The starting design was a 124-residue nanobody modeled against a bifunctional nuclease from Prevotellaceae, whose sequence here may represent a single domain.

Target: MCNVRLKFKGLSQILGSDNLVLAVLVDVAEQRQLVIPCDRHQAYQIRLRMDPNMLKERNDLLPEVLAELMPFSFLLTYRFEIYALHEGKYMSCLRNTETGEKKNIRCTDGILLSLITGMEIYADRGLMTKQSAEYNPNFTQMAVPVNVITDKMLEESLRKAIENENYELASSLRDELKKRHPKGDKPETN

Starting nanobody: DVQLVESGGGLVQPGGSLRLSCAYSGSIGSTYAMDWYRQAPGKERELVAGISPGILGDADSTNYADSVKGRFTISRDSAKNTVYLQMNSLKPEDTAVYYCNARNFLRLDGENYWGQGTQVTVSS

Folding the sequences together gives this model.
Amino acid sequence: MCNVRLKFKGLSQILGSDNLVLAVLVDVAEQRQLVIPCDRHQAYQIRLRMDPNMLKERNDLLPEVLAELMPFSFLLTYRFEIYALHEGKYMSCLRNTETGEKKNIRCTDGILLSLITGMEIYADRGLMTKQSAEYNPNFTQMAVPVNVITDKMLEESLRKAIENENYELASSLRDELKKRHPKGDKPETN
Amino acid sequence: DVQLVESGGGLVQPGGSLRLSCAYSGSIGSTYAMDWYRQAPGKERELVAGISPGILGDADSTNYADSVKGRFTISRDSAKNTVYLQMNSLKPEDTAVYYCNARNFLRLDGENYWGQGTQVTVSS
């Protein structure tokens, strides 16, 4: 059941990686966090809505214009739900709470919509049990569930972790790569 | 743990120029946006200019208050841990205490750090 209320707190760069940005979601008790990988474009779009000094830069962009045109009842009836993790990808939807009808949406776009409209974010309790970590308010030392990172992201993050002498992170990243490729097969690059 | 020190203020005639500097501690790194604010006597502190680091190697972005566009330029020299505000074509209404501000641009609840301010006076 998607009954764990979450709040978006910000973006975190994984220590030792320029190419990996995480959107940080936290339960309302601020005890558990769920982190959502963002590519470069997704991170930029989220950041643009976080910065109060960039309001003029975003006011007439398509998502903002469409959000202004939505009926007010849309926010009263729809919520953003993150309900599963499948092959490293979070599965999420916009759900009409009156009819049960849903439309799948990319997880980072659901977060973006929540930033723009104030739409509430919920997560499946089972997903939170398996996938969440203890919330660390200092984003620079976040636990990262490496099973949502692509091989390319893992390899780049590993290289950066070694360069930055974060050997604990490097060990975790190396172990995840080995788990994906137990016989030393070449990691997926596409 | 962040310290900011402004300098470069002073008295200048209308039409003149000044360059403000804000030296910051080395712990700021690439996760902080730097802004200049000003506060004239009896008025609220207002944003003048900001510079935000790019994400994933993107170029820094800048923004300006309408009242200073075309006259003021913000820049950053990361090697010197310093942010500058070049102020040209100064007007009496630019008279204020100018403050440097650092904020974590990646957090909705991030803390702001402020310098002590530097006085700029534009007077005939």

Residues are numbered sequentially along each chain, without an antibody numbering scheme. The nanobody's CDR3 lay along a target strand, with L106 and L108 forming backbone hydrogen bonds to the target's L11 and K9. CDR2 reached a target helix carrying R40 and R47, as well as the loop around D18. Salt bridges linked the binder's D58, D66, R103 and D109 to the target's R40, K56, D51 and K9, respectively.

All structures and effects on binding described here were computed, and none was tested experimentally. Each variant was built on and compared with the template, meaning the best design up to that point.

## Variant 1: S30L/D109H

S30 in CDR1 had no steady target contact, while D109 in CDR3 paired with the target's K9. The variant ranked worse and was dropped. It gave no reliable pose, so its contacts could not be read. Losing the charge pair or exposing a greasy leucine might have contributed.

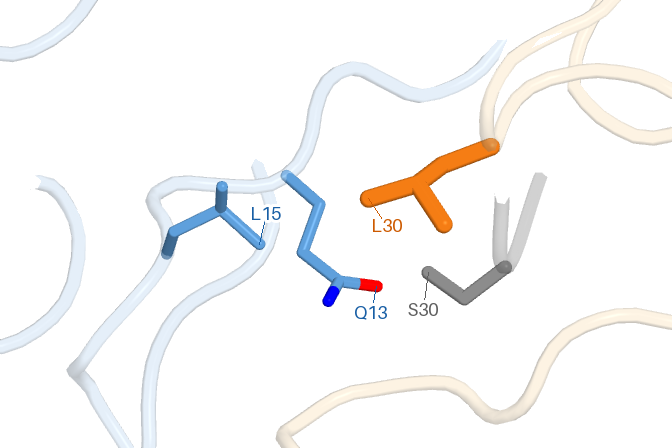
S30L near target Q13 and L15, with the old side chain in gray, the new one in orange and target residues in blue. Throughout, dashed lines are the polar contacts of just the one model drawn; some don't hold up in repeat predictions, and the text doesn't count them.

## Variant 2: T31S/I55D/L108D

T31 in CDR1 made no lasting contact. I55 in CDR2 rested on target R47, and L108 in CDR3 lay against target F8 and M50. Computed binding went down, and the template stayed. The complex could not be modeled with confidence. Both aspartates replaced hydrophobic packing residues, and shedding water from a charged group beside F8 and M50 would plausibly be costly.

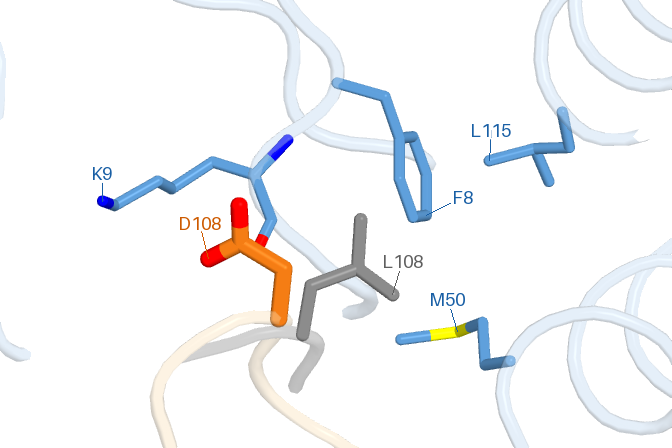
L108D with target F8, K9, M50 and L115.

## Variant 3: I55L/D58T/R107N

In CDR2, I55 touched target R47 and D58 paired with target R40. R107 in CDR3 hydrogen-bonded to the backbone of target P137 and leaned on F139. The ranking was essentially unchanged, so none of these substitutions was kept. L55 and N107 reproduced the old contacts, and T58 packed against R40. Neither the charge at 58 nor that at 107 appeared essential, although opposing effects could have canceled.

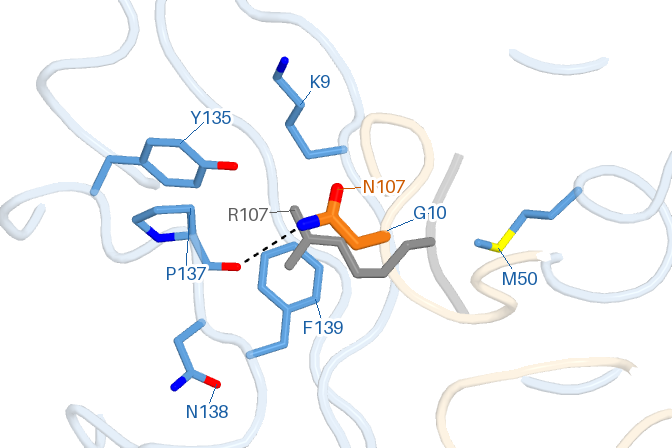
R107N among target residues including Y135, P137 and F139.

## Variant 4: S30R/F105Y/D109N

The binder's S30 had no regular partner, F105 in CDR3 lay on target R47, and D109 bridged to target K9. This combination ranked worse and was set aside. Without a dependable pose, the added charge, the new hydroxyl and the removed acid all remained possible causes.

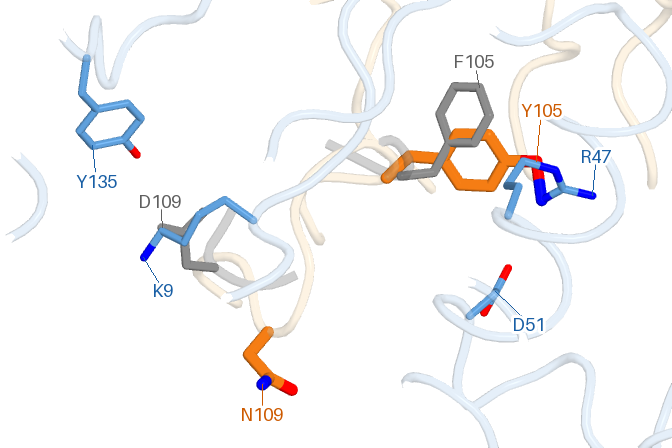
F105Y and D109N with target K9, R47, D51 and Y135.

## Variant 5: I55L/L106M

I55 sat against target R47, while L106 in CDR3 met target L11 through both backbone and side chain. Computed binding went up, and this variant became the template.

L55 now reached target A43 as well as R47. M106 preserved the contacts with L11 and extended to S12, as a longer, flexible side chain can. Nearby, the binder's L56 gained a backbone hydrogen bond to target Q13, and L108 reached target L115. Fuller packing probably helped, but neither substitution was tested alone.

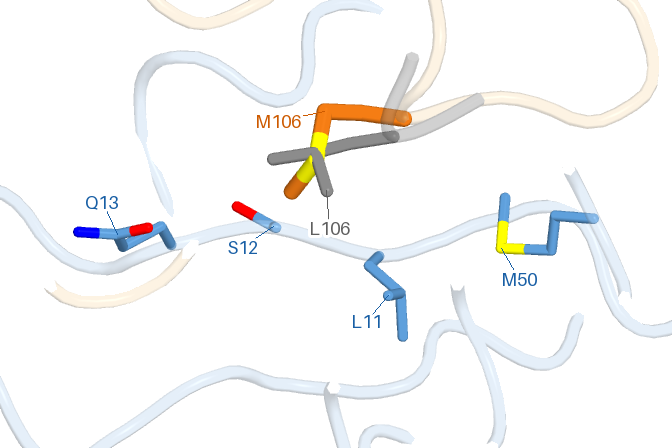
L106M beside target L11, S12, Q13 and M50.

## Variant 6: L108Y

L108 occupied the hydrophobic patch formed by target F8, M50 and L115, with its backbone bonded to K9. Tyrosine ranked about the same and was not adopted. It kept those contacts and added packing on K9, while the binder's L56 lost a backbone hydrogen bond to target R40. The patch evidently had room for a ring without rewarding it.

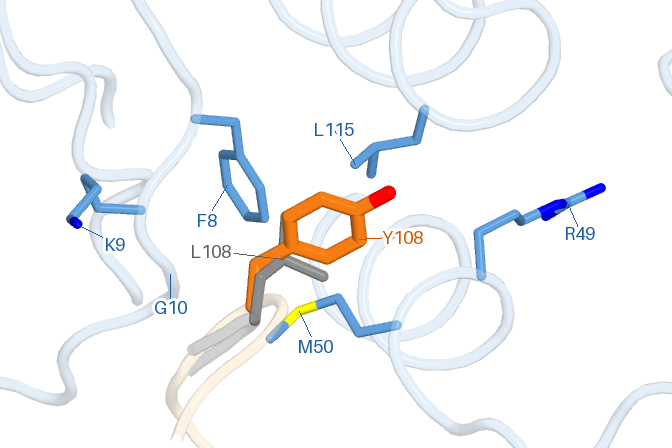
L108Y among target residues including F8, K9, M50 and L115.

## Variant 7: L108T

The same leucine, lying on target F8, M50 and L115, was changed to a small polar residue. Computed binding held level, and leucine remained. T108 no longer reached M50 or L115, but it packed on F8 and K9 and hydrogen-bonded to their backbone. Those bonds may have compensated for the lost hydrophobic contact.

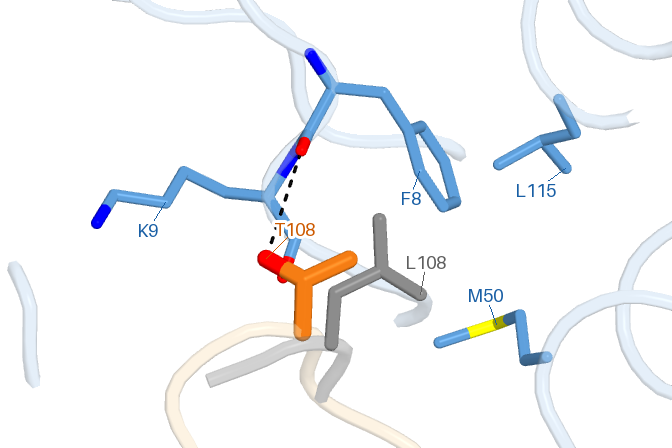
L108T with target F8, K9, M50 and L115.

## Variant 8: D35Y/R107W/D109W

In the template, D35 in CDR1 hydrogen-bonded to target N53. R107 bonded to target Y135 and the P137 backbone while touching F139, and D109 paired with target K9. The variant ranked far worse and was discarded. No trustworthy pose emerged. Replacing three charged residues with bulky aromatics may have crowded the interface while removing its polar links.

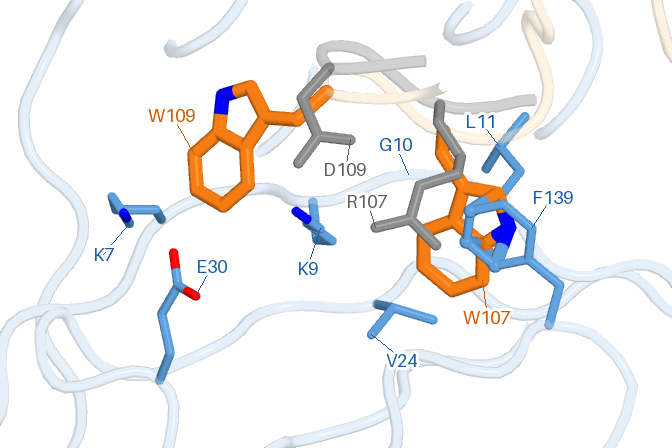
R107W and D109W near target residues including K9, E30 and F139.

## Variant 9: R107I

Here R107 was changed alone, removing the side chain that lay among target Y135, P137 and F139. The design ranked better, and I107 entered the template.

Isoleucine gave up the arginine's contacts and packed against target T140, which the binder's M106 now touched too. The salt bridge from D109 to target K9 disappeared, as did the L56 backbone bond to target R40. A compact hydrophobic residue may have let CDR3 settle against T140, outweighing the lost polar contacts, which must compete with water.

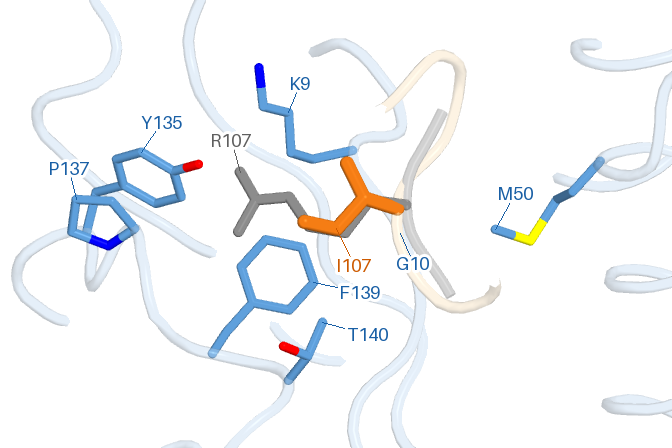
R107I among target residues including Y135, P137, F139 and T140.

## Variant 10: L108Y

Tyrosine was tried on the new template, where L108 still touched target F8, M50 and L115. There was no appreciable change in rank, and the template stood. Y108 had the same partners and the same backbone bond to target K9, again suggesting that extra bulk here offered little by itself.

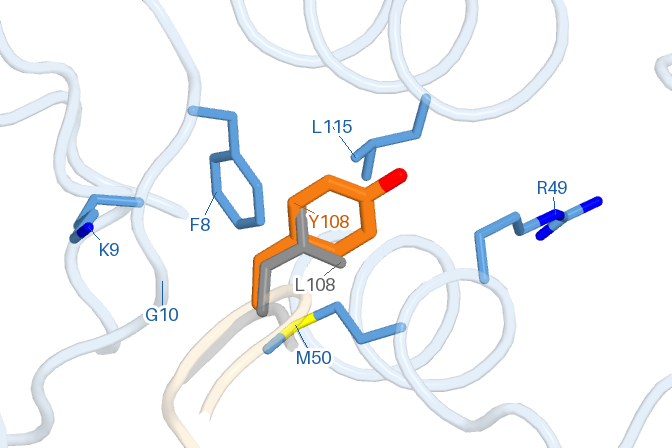
L108Y in the I107 template, with target residues including F8, M50 and L115.

## Variant 11: N104H/E111D

Within CDR3, N104 hydrogen-bonded to target T140, and E111 had no steady partner. The pair left computed binding about where it was and was not retained. Neither new residue held a target contact, and the binder's M106 and I107 both lost their packing on T140. The contacts did not explain why these losses cost so little.

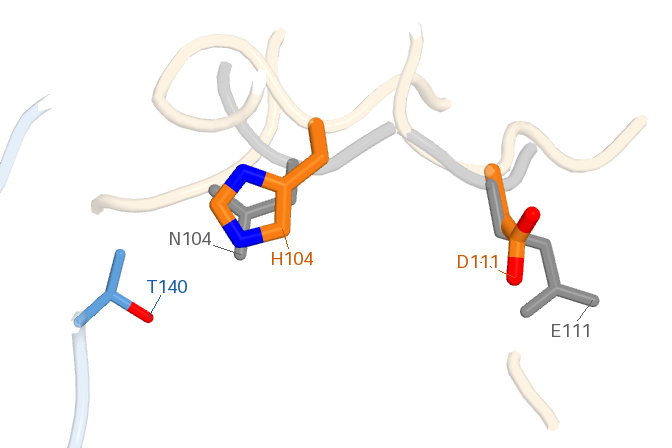
N104H and E111D, with target T140.

## Variant 12: P53W

P53 in CDR2 made a backbone hydrogen bond to target R47. With tryptophan, computed binding fell sharply, so proline stayed. W53 kept that bond, but the neighboring L56 exchanged its backbone bond to target Q13 for one to R40. These shifts hardly accounted for so large a drop. Proline restricts the backbone and may have been holding CDR2 in a useful shape.

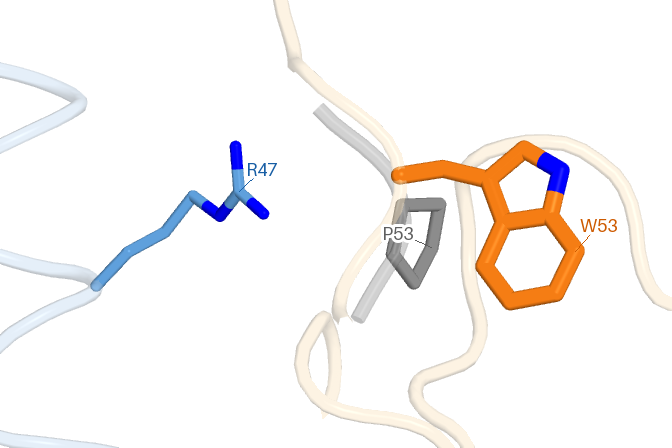
P53W beside target R47.

## Variant 13: L56M/M106W

L56 in CDR2 nestled among target N19, L20, V21 and R40, with a backbone bond to Q13. M106 covered target L11, S12, Q13 and T140. This variant ranked worse and went no further.

W106 retained the methionine's partners. M56 spread to target D18 and D39, and its backbone bond moved from Q13 to R40. Touching more residues therefore did not ensure a better prediction, perhaps because one or both side chains fitted less comfortably.

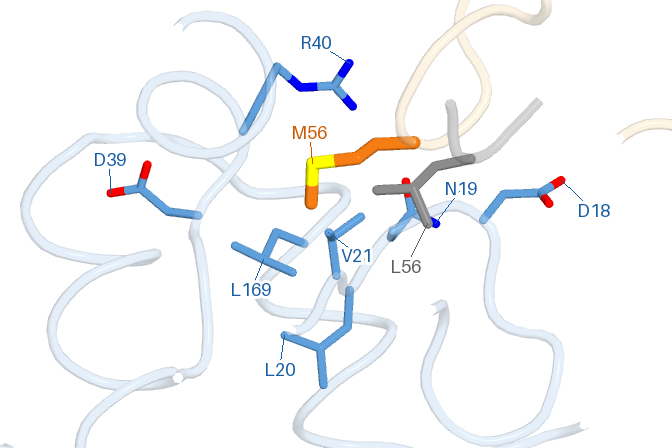
L56M among target residues including D18, N19, V21, D39 and R40.

## Variant 14: N104R/L108F

N104 supplied a hydrogen bond to target T140, and L108 filled the target's F8, M50 and L115 patch. Computed binding went down, leaving the template in place. F108 preserved the leucine's contacts, whereas R104 only grazed target P137. Since tyrosine had been tolerated at 108, the long, charged arginine was the likelier cause, though it was not tested separately.

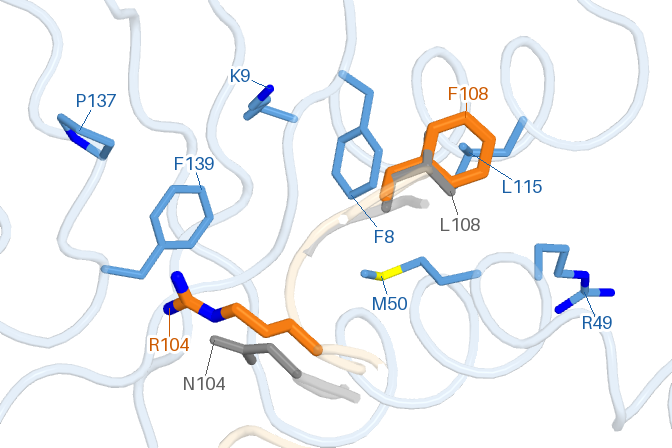
L108F and N104R with target residues including F8, M50, L115 and P137.

## Variant 15: N104H/L108Y/D109N

N104 was bonded to target T140, L108 lay in the hydrophobic patch, and D109 by now lacked a steady partner. Together the substitutions ranked better, and all were carried forward.

H104 packed on T140, Y108 kept the leucine's contacts, and N109 remained unengaged. In CDR2, S52 gained a hydrogen bond to target R47, and L56 gained packing on target Q13 while losing L20. Removing an unpaired charge may have helped. However, D109N was never tested alone, and N104H and L108Y, previously in neutral variants, could have acted differently together.

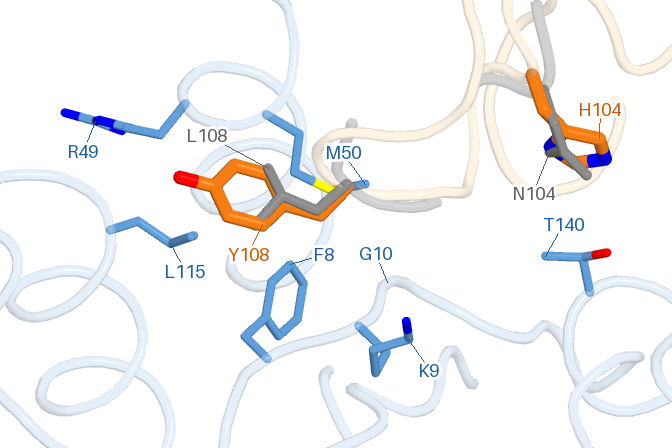
L108Y and N104H with target residues including F8, M50, L115 and T140.

## Variant 16: L55Y/L56E/M106L

L55 rested on target A43 and R47, L56 sat among target Q13, D18, N19, V21 and R40, and M106 ran along the target strand to Q13. The result ranked worse, and the template was kept.

Y55 shifted to target R40 and Y44. E56 formed a salt bridge with R40, but lost the leucine's packing and lay near the like-charged target D18. L106 no longer reached target S12, and the framework's contacts with target N53 and K56 vanished. The new salt bridge probably could not offset the repulsion and lost contacts.

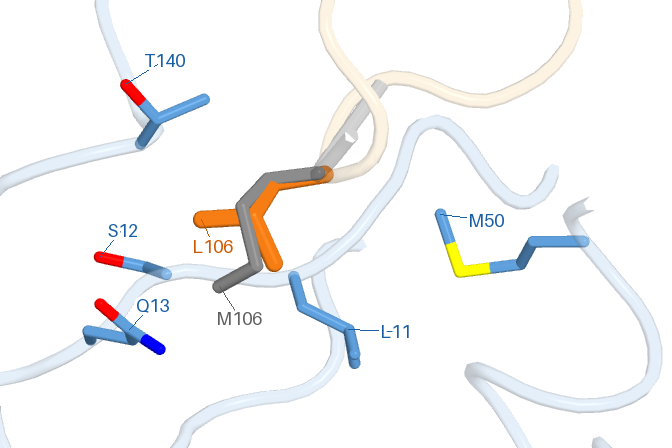
M106L with target L11, S12, Q13, M50 and T140.

## The final design

Variant 15 was the best overall, carrying I55L/N104H/L106M/R107I/L108Y/D109N. It ranked far better than the start, with moderate confidence in its predicted interface.

Final nanobody: DVQLVESGGGLVQPGGSLRLSCAYSGSIGSTYAMDWYRQAPGKERELVAGISPGLLGDADSTNYADSVKGRFTISRDSAKNTVYLQMNSLKPEDTAVYYCNARHFMIYNGENYWGQGTQVTVSS

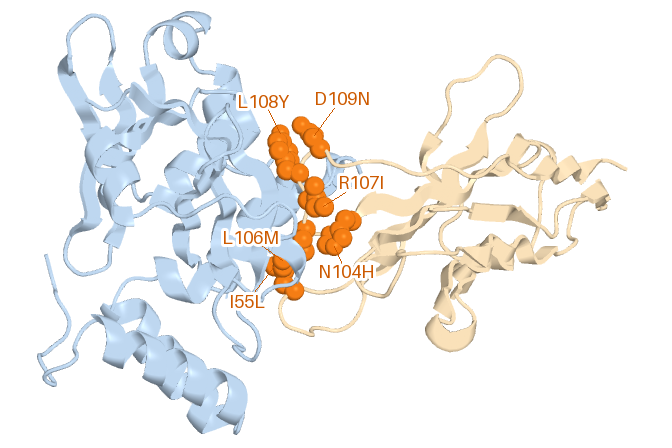
The final complex, with the target in pale blue, the binder in pale orange and side chains that differ from the start as orange spheres.

## What the target wants

The predictions favored a CDR3 whose backbone at 106 and 108 paired with the target's L11 and K9. Methionine at 106 covered the target strand, and isoleucine outranked arginine at 107. Position 108 accepted leucine, tyrosine or threonine beside target F8. The best design also had histidine at 104 against target T140 and a neutral residue at 109.

Along the target helix, the favored arrangement placed the binder's L55 and F105 on R47, with L56 between target R40 and the D18 loop and proline retained at 53. The binder's D58, D66 and R103 paired with target R40, K56 and D51, although these bridges were not tested individually.

The clearest substitution to avoid was tryptophan at 53. Acids at the packing positions 55, 56 and 108, arginine at 104, and bulky aromatics introduced together at 35, 107 and 109 were also disfavored, though only in variants with several substitutions.